Side-chain edits in a minibinder for EIIAB-Man

The target is EIIAB-Man from Megamonas.

Target sequence: MIGIIVTGHGRFASGLASSIEVIAGKQDKFEAIDFPVGSTNTDLAEELKQAVERLDCSDIIFCTDIAGGTPFNQSVILSTHLANSKVISGTNIPVLLEALFSRTNQTASSLAEILVDSHQSRIQVFQSRSTPTNISKLAGGIGE

Starting binder sequence: SRAELERRLDANQASYEKNRAIYIKYTSGGGRQDPANREVIQILERTMGRSLEIIAALKEALAQ

This is the structural model for those sequences.
């Protein structure tokens, strides 16, 4: 089983976890670790270590907010001490849903590949569309 | 081993049924046509599809 730790600045992790509970219900082997104002790198490192211990999973994926931020960097450092782990950045609700729904029979590595393949550049703008009727025929004598 | 394949089959079937229950929630009563549900439905369809392939392969291996 893959354990999932979501971690980020402020209440990023607990905020996303609260949304996951509304959308998909309560999840096992899923930890939310915040990095609020006043917390130090050392505090976060200890909280992440304790989360890994509570998960008691063979594989860990760390889902972080911003690459190069403290939650990302501490996750990378901790991952060097884990046999099977991956760290991702740019986490959002669709990424977490995909991870939670897909993680059965995956490794941390194969799950990270699924997440990249499924969610690369997935910010969407709402658009209203009508099906074009005759775009390809505009040159055929219409549009005088 | 057979015991490991059976354990994996049980885990995959339980995961599939959990995801299917959520899928039914979002597709029932015209929900499939609601744009607000589109992305959750797409994610569930992908994940359930992968689960069904794994379940089929495990059942085939256990039949041998």
């Amino acid at each position: 089983m893959i354990g999932i730790i979501v971690t980020g600045h402020g209440r990023f992790a607990s905020g996303l976890a609260s949304s996951i509970e509304v959308i998909a219900g309560k999840q096992d082997k899923f930890e939310a670790i915040d990095f609020p104002v006043g917390s130090t790198n050392t505090d976060l490192a200890e909280e992440l270590k304790q989360a890994v211990e509570r998960l008691d999973c063979s594989d860990i994926i760390f889902c972080t907010d911003i690459a190069g931020g403290t939650p990302f960097n501490q996750s990378v450092i901790l991952s060097t001490h884990l046999a099977n782990s991956k760290v991702i950045s740019g986490t959002n609700i669709p990424v977490l849903l995909e991870a939670l729904f897909s993680r059965t029979n995956q490794t941390a590595s194969s799950l990270a590949e699924i997440l990249v393949d499924s969610h690369q550049s997935r910010i969407q703008v709402f658009q209203s569309r009508s099906t074009p009727t005759n775009i390809s025929k505009l040159a055929g004598g219409i549009g005088e | 081993s057979r015991a490991e394949l059976e354990r994996r089959l049980d885990a995959n079937q339980a995961s599939y049924e959990k995801n299917r229950a959520i899928y039914i929630k979002y597709t029932s009563g015209g929900g499939r046509q609601d744009p607000a549900n589109r992305e959750v439905i797409q994610i569930l369809e992908r994940t359930m599809g992968r689960s069904l392939e794994i379940i089929a392969a495990l059942k085939e291996a256990l039949a041998q």

All structures and binding outcomes here are computed predictions, not laboratory measurements.

1. With the starting binder as the baseline, what does Leu58Phe do? Predicted binding is about the same, so the baseline stays. Neither side chain at this position in the binder's second helix keeps a steady contact with the target, which probably explains the tolerance.

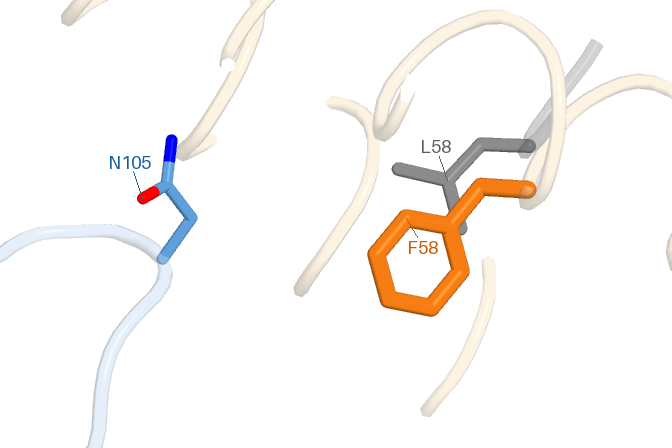
Leu58Phe is shown with target Asn105, with the old side chain in gray, the new one in orange and the target in blue. In every panel, a dashed line is a polar contact in that particular model; some don't hold up in repeat predictions, and the text doesn't count them.

2. How does the binder fare with Ile22Leu and Glu39Asp together? This mutant is predicted to bind better and becomes the baseline. In the first helix, Leu22 rests against target Ala24 and Phe101, as isoleucine does. In the second, the shorter Asp39 only grazes target Pro94, which glutamate packs against. Leucine may fit its nonpolar patch better, but neither edit can be credited alone.

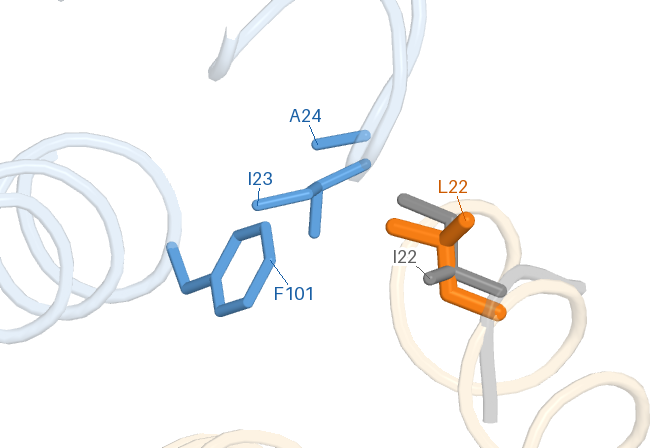
Ile22Leu is shown with target Ile23, Ala24 and Phe101.

3. What follows from Leu44Phe in the second helix? The edit is predicted to be harmful. Binder Leu44 lies against target Phe101, whereas the mutant cannot be placed reliably on the target. Aromatic rings can pack well together, but this space may suit only the smaller, more flexible leucine.

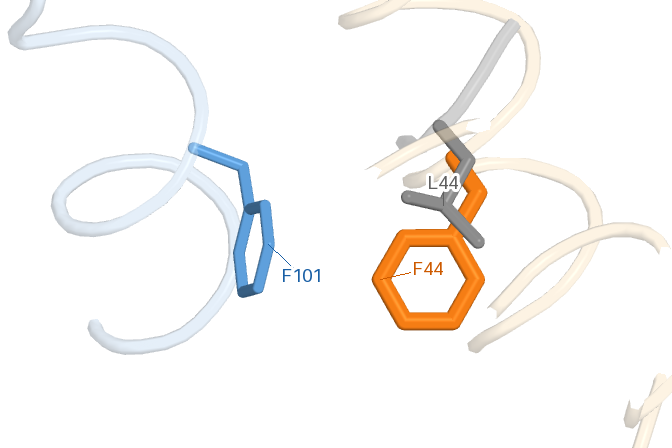
Leu44Phe is shown with target Phe101.

4. What if the first helix takes Ser15Thr and Tyr26Trp? The mutant is predicted to bind worse. Thr15 keeps serine's hydrogen bond and packing with target Thr104. Trp26 keeps tyrosine's hydrogen bond to the backbone of target Ile23, and both it and binder Val40 gain packing against that residue. These contacts do not explain the decline.

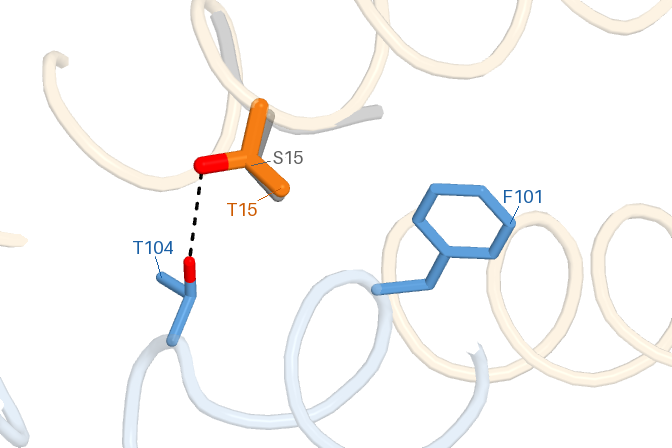
Ser15Thr is shown with target Phe101 and Thr104.

5. How do Asn12Tyr and Asn19Val affect the binder? Together they are predicted to be harmful. In the baseline's first helix, Asn12 hydrogen-bonds to target Asn105, while Asn19 packs against target Phe101 and bonds to its backbone. The mutant has no dependable bound arrangement. Valine's side chain cannot hydrogen-bond and tyrosine is much bulkier than asparagine, so either edit could be responsible.

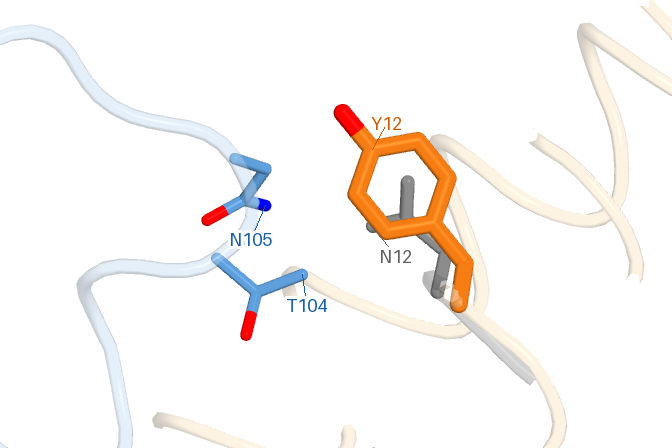
Asn12Tyr is shown with target Thr104 and Asn105.

6. What does Asn19Phe do by itself? Binding is predicted to be worse, and the binder's placement becomes uncertain. Like valine, phenylalanine lacks the amide that bonds to the backbone of target Phe101. This suggests that nonpolar packing cannot replace that hydrogen bond.

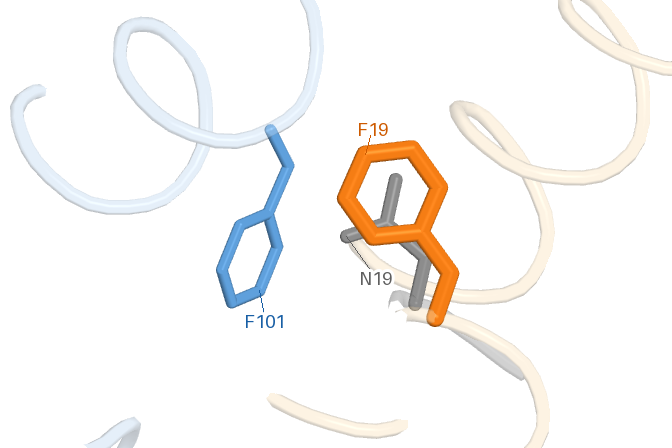
Asn19Phe is shown with target Phe101.

7. What is the effect of Thr47Ile in the second helix? The mutant is predicted to bind far worse. Binder Thr47 sits against target Phe101 and Ser102 and hydrogen-bonds to the serine, but isoleucine yields no convincing complex. It replaces a hydroxyl with a larger, nonpolar branch, so crowding or the missing bond could be the cause.

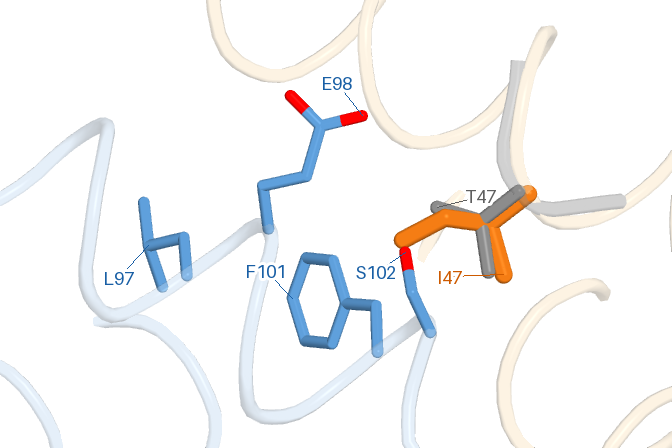
Thr47Ile is overlaid on the baseline's pose, with target Leu97, Glu98, Phe101 and Ser102.

8. What happens when Asn12Gln accompanies Thr47Trp? The pair is predicted to be harmful. Gln12 keeps the bond to target Asn105 and adds packing against target Thr104. Trp47 still touches target Phe101 and Ser102, but bonds to the Phe101 backbone in place of the serine. Binder Arg8 and Val40 gain contacts, while binder Asn19 loses its bond to that same backbone and binder Ile54 leaves target Asn105. The large ring may disturb Asn19, though this mutant cannot separate the edits.

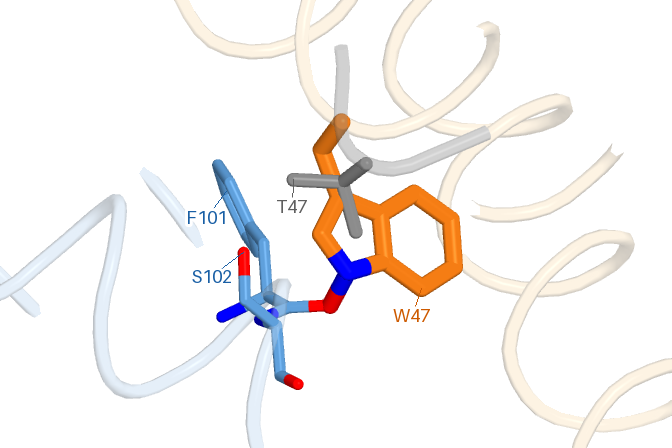
Thr47Trp is shown with target Phe101 and Ser102.

9. How does Arg46Met compare with the baseline? It is predicted to bind worse. From the binder's second helix, Arg46 forms a salt bridge with target Glu98. Methionine is also long but carries no charge, so loss of that pairing is a likely cause, although the mutant's modelled position is too uncertain to confirm it.

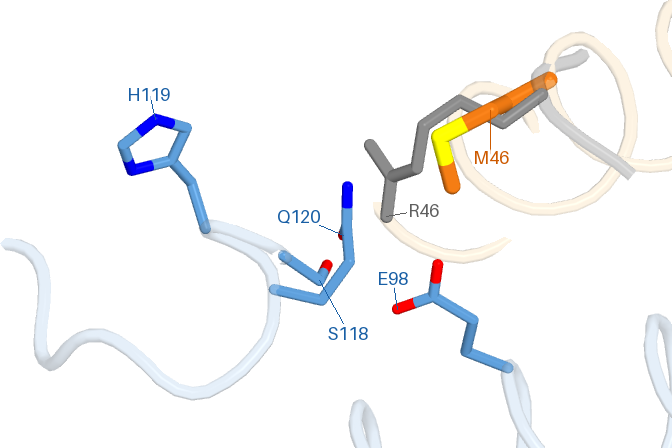
Arg46Met is shown with target Glu98, Ser118, His119 and Gln120.

10. What comes of Leu44Lys? This edit is predicted to be very harmful, leaving no trustworthy binding mode. Lysine brings a charge to where binder Leu44 meets the ring of target Phe101, and burying it is probably costly. Taken with Leu44Phe, this suggests that both shape and nonpolar character matter.

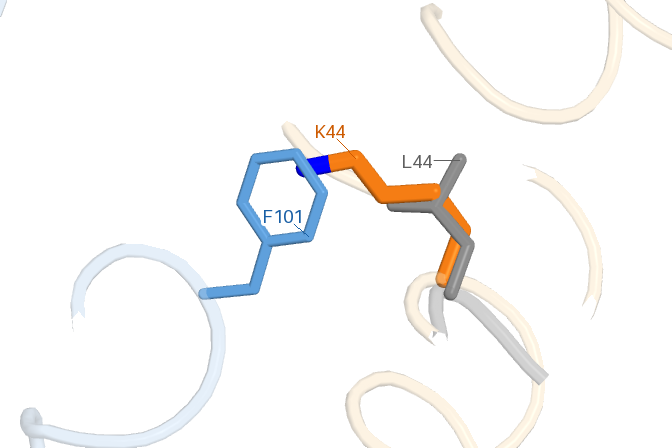
Leu44Lys is overlaid on the baseline's pose, with target Phe101.

11. How does the binder respond to Asn12His with Arg46His? Predicted binding is worse, and the mutant's placement is unresolved. The edits replace the partners of target Asn105 and Glu98. Histidine is shorter than arginine and mostly neutral, so it probably cannot sustain the salt bridge, but its share of the loss at each position is unknown.

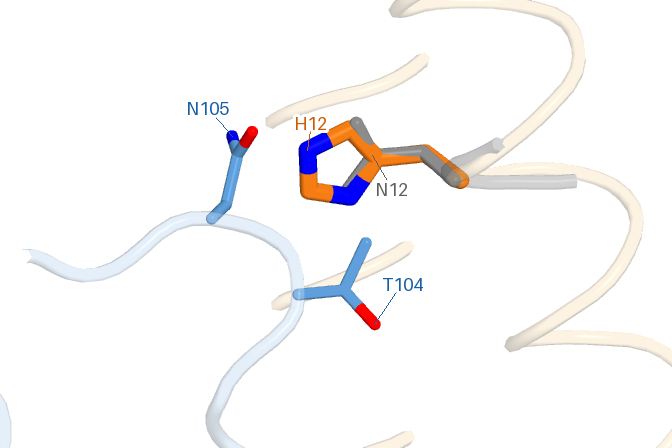
Asn12His is overlaid on the baseline's pose, with target Thr104 and Asn105.

12. What does Asn12Gln do alone? The mutant is predicted to bind far better and becomes the baseline. One carbon longer than asparagine, Gln12 retains the hydrogen bond to target Asn105 and also packs against target Thr104. Binder Arg8 gains packing and a backbone hydrogen bond with target Asn105. These gains apparently outweigh the lost packing of binder Thr47 and Ile54 against target Ser102 and Asn105, respectively. The result also points to Trp47 as the liability in mutant 8.

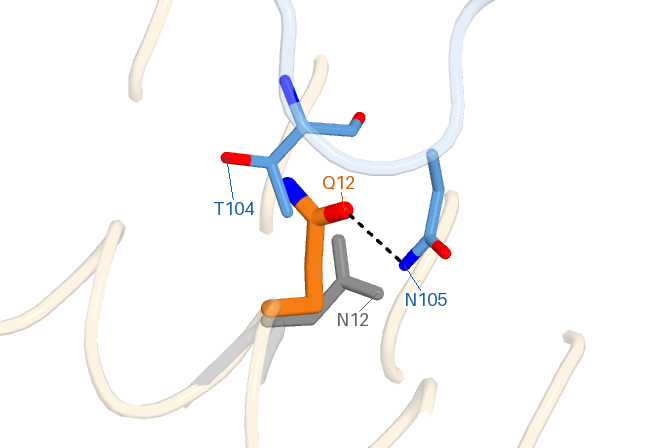
Asn12Gln is shown with target Thr104 and Asn105.

13. Where does Thr47Ala lead? The edit is predicted to be helpful and is carried into the baseline. With Gln12 present, binder Thr47 only packs against target Phe101, and alanine preserves that contact. The contacts alone do not explain the gain, but alongside isoleucine and tryptophan it suggests a tight site where small size matters more than a hydroxyl. Alanine also favors helix formation.

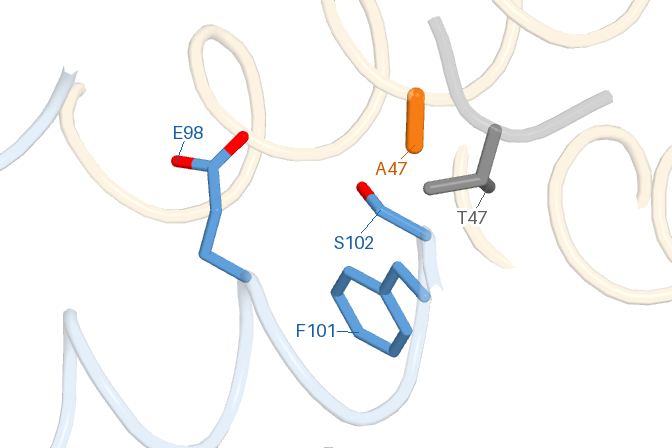
Thr47Ala is shown with target Glu98, Phe101 and Ser102.

14. What does Leu58Met change? It is predicted to be harmless but brings no clear gain, and the baseline keeps leucine. Met58 packs against target Asn105, which Leu58 only brushes. As with phenylalanine, this position near the binder's end seems to matter little.

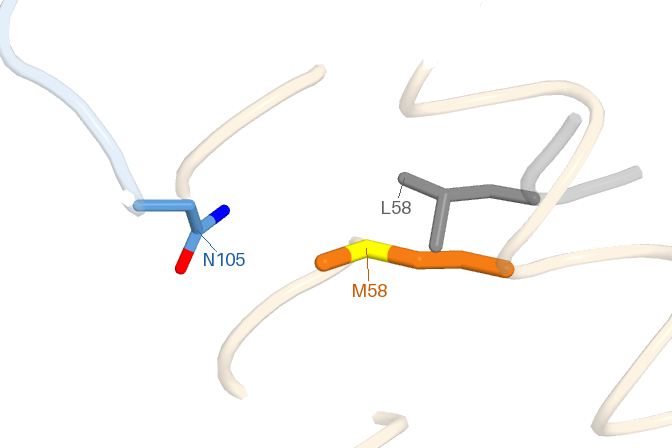
Leu58Met is shown with target Asn105.

15. What if the second helix carries Arg46Tyr and Met48Tyr? Binding is predicted to be far worse. The salt bridge to target Glu98 gives way to a glancing touch from Tyr46, and the binder shifts on the target. Position 48 has no lasting target contact before or after. The lost charge fits the other Arg46 mutants, though Tyr48 may contribute.

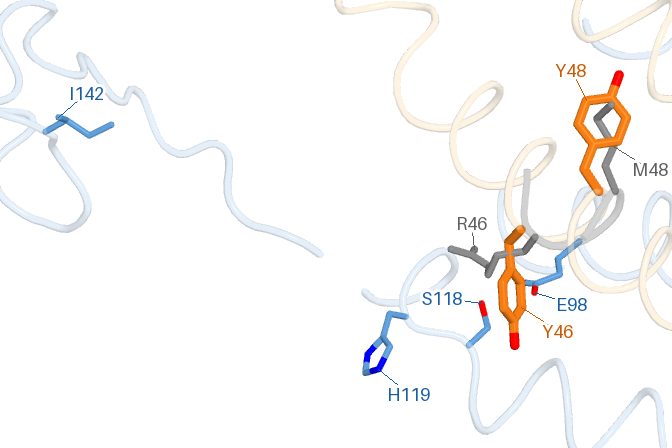
Arg46Tyr and Met48Tyr are shown with target Glu98, Ser118, His119 and Ile142.

16. How does Arg20Lys in the first helix fare? Predicted binding is essentially unchanged, and the baseline stands. Neither residue engages the target steadily, and lysine keeps the positive charge and suits a helix, so there is presumably little to disturb.

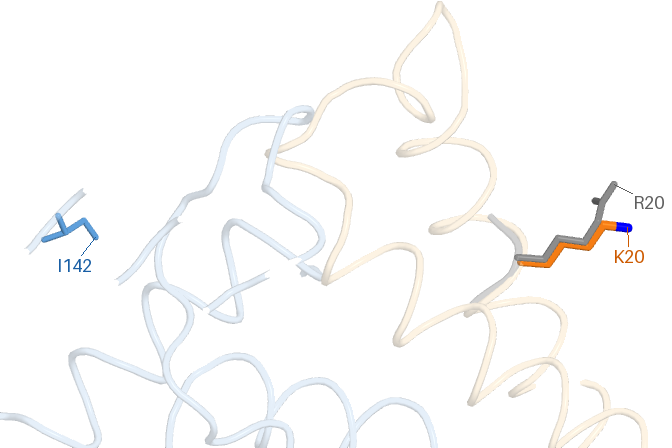
Arg20Lys is shown with target Ile142.

17. What results from Glu45Phe in the second helix? The mutant is predicted to bind far worse. Binder Glu45 scarcely reaches target Ala139, yet with phenylalanine no reliable complex emerges. So faint a contact does not account for so large a loss.

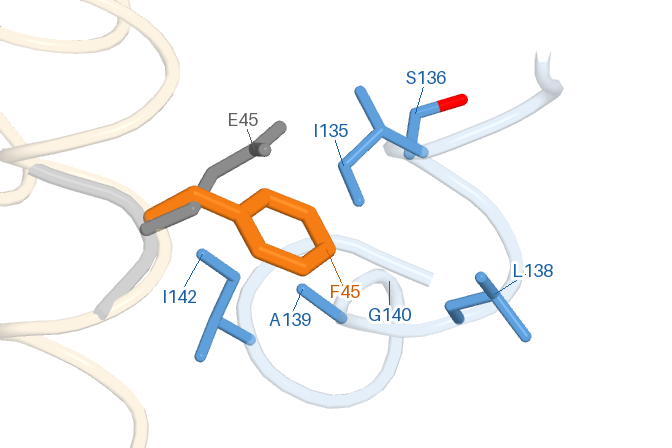
Glu45Phe is overlaid on the baseline's pose, with target residues including Ile135, Ala139 and Ile142.

18. What about Glu45Met? It too is predicted to be very harmful. Met45 holds no steady target contact, and binder Gln12 loses its hydrogen bond to target Asn105. Both nonpolar replacements fare poorly, so glutamate's charge or polarity may support the binding arrangement indirectly.

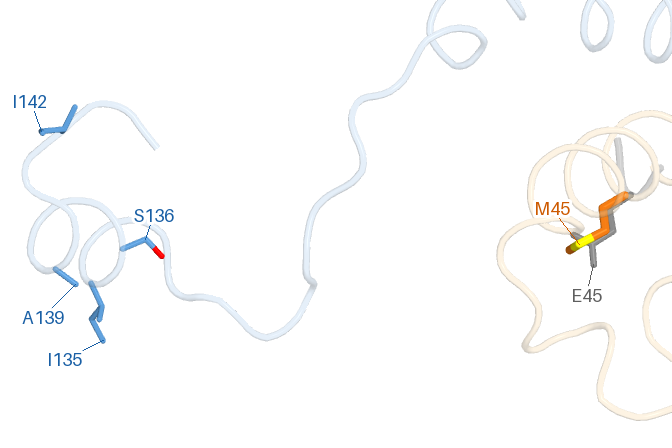
Glu45Met is shown with target Ile135, Ser136, Ala139 and Ile142.

19. What does Arg20Pro do? The mutant is predicted to bind far worse. Position 20 still has no steady target contact, but neighboring binder Asn19 loses both its hydrogen bond and its packing with target Phe101. Proline lacks the backbone NH that a helix needs, and since lysine is tolerated, distortion of the helix is the likely cause.

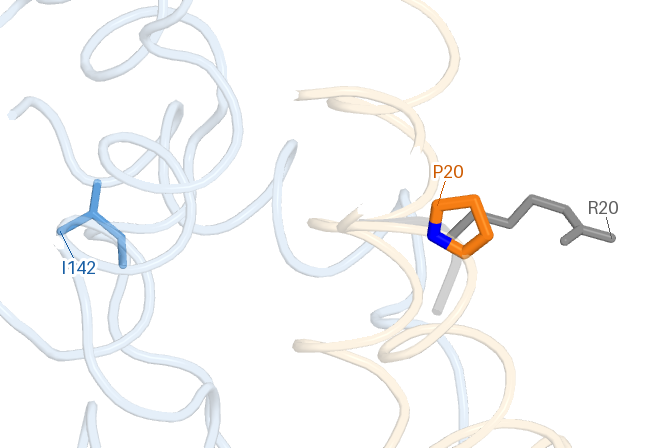
Arg20Pro is shown with target Ile142.

The best design overall is mutant 13, which carries Asn12Gln, Ile22Leu, Glu39Asp and Thr47Ala. It is predicted to bind far better than the starting binder, with a confidently modelled interface.

Final binder sequence: SRAELERRLDAQQASYEKNRALYIKYTSGGGRQDPANRDVIQILERAMGRSLEIIAALKEALAQ

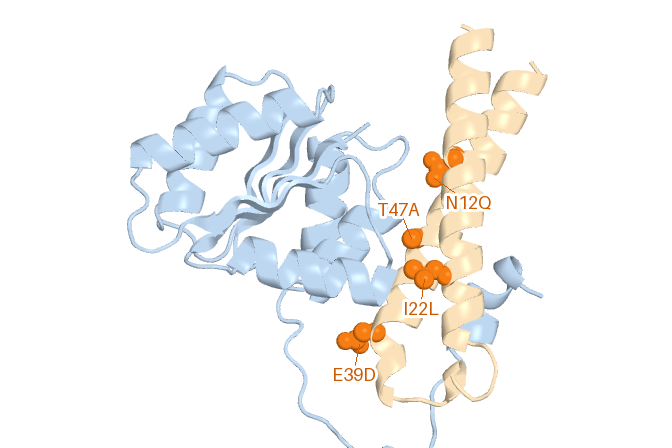
The final complex is shown with the target in pale blue, the binder in pale orange and the side chains that differ from the start as orange spheres.

The predictions favor a binder that surrounds target Phe101 with aliphatic side chains: Leu22, Ile43, Leu44 and a small Ala47, with Ile43 also covering target Pro94, Leu97 and Glu98. Along the first helix, they favor hydrogen bonds from Arg8 and Gln12 to target Asn105, from Ser15 to target Thr104, and from Asn19 and Tyr26 to the target backbone at Phe101 and Ile23, respectively. Positive charges at binder Arg46 and Arg50 pair with target Glu98, and Arg50 also bonds to target Ser102 and Ser118.

On the binder, the predictions argue against bulk at 47, a ring or charge at 44, nonpolar residues at 19 or 45, loss of the charge at 46, and proline at 20, even though that position makes no steady contact with the target.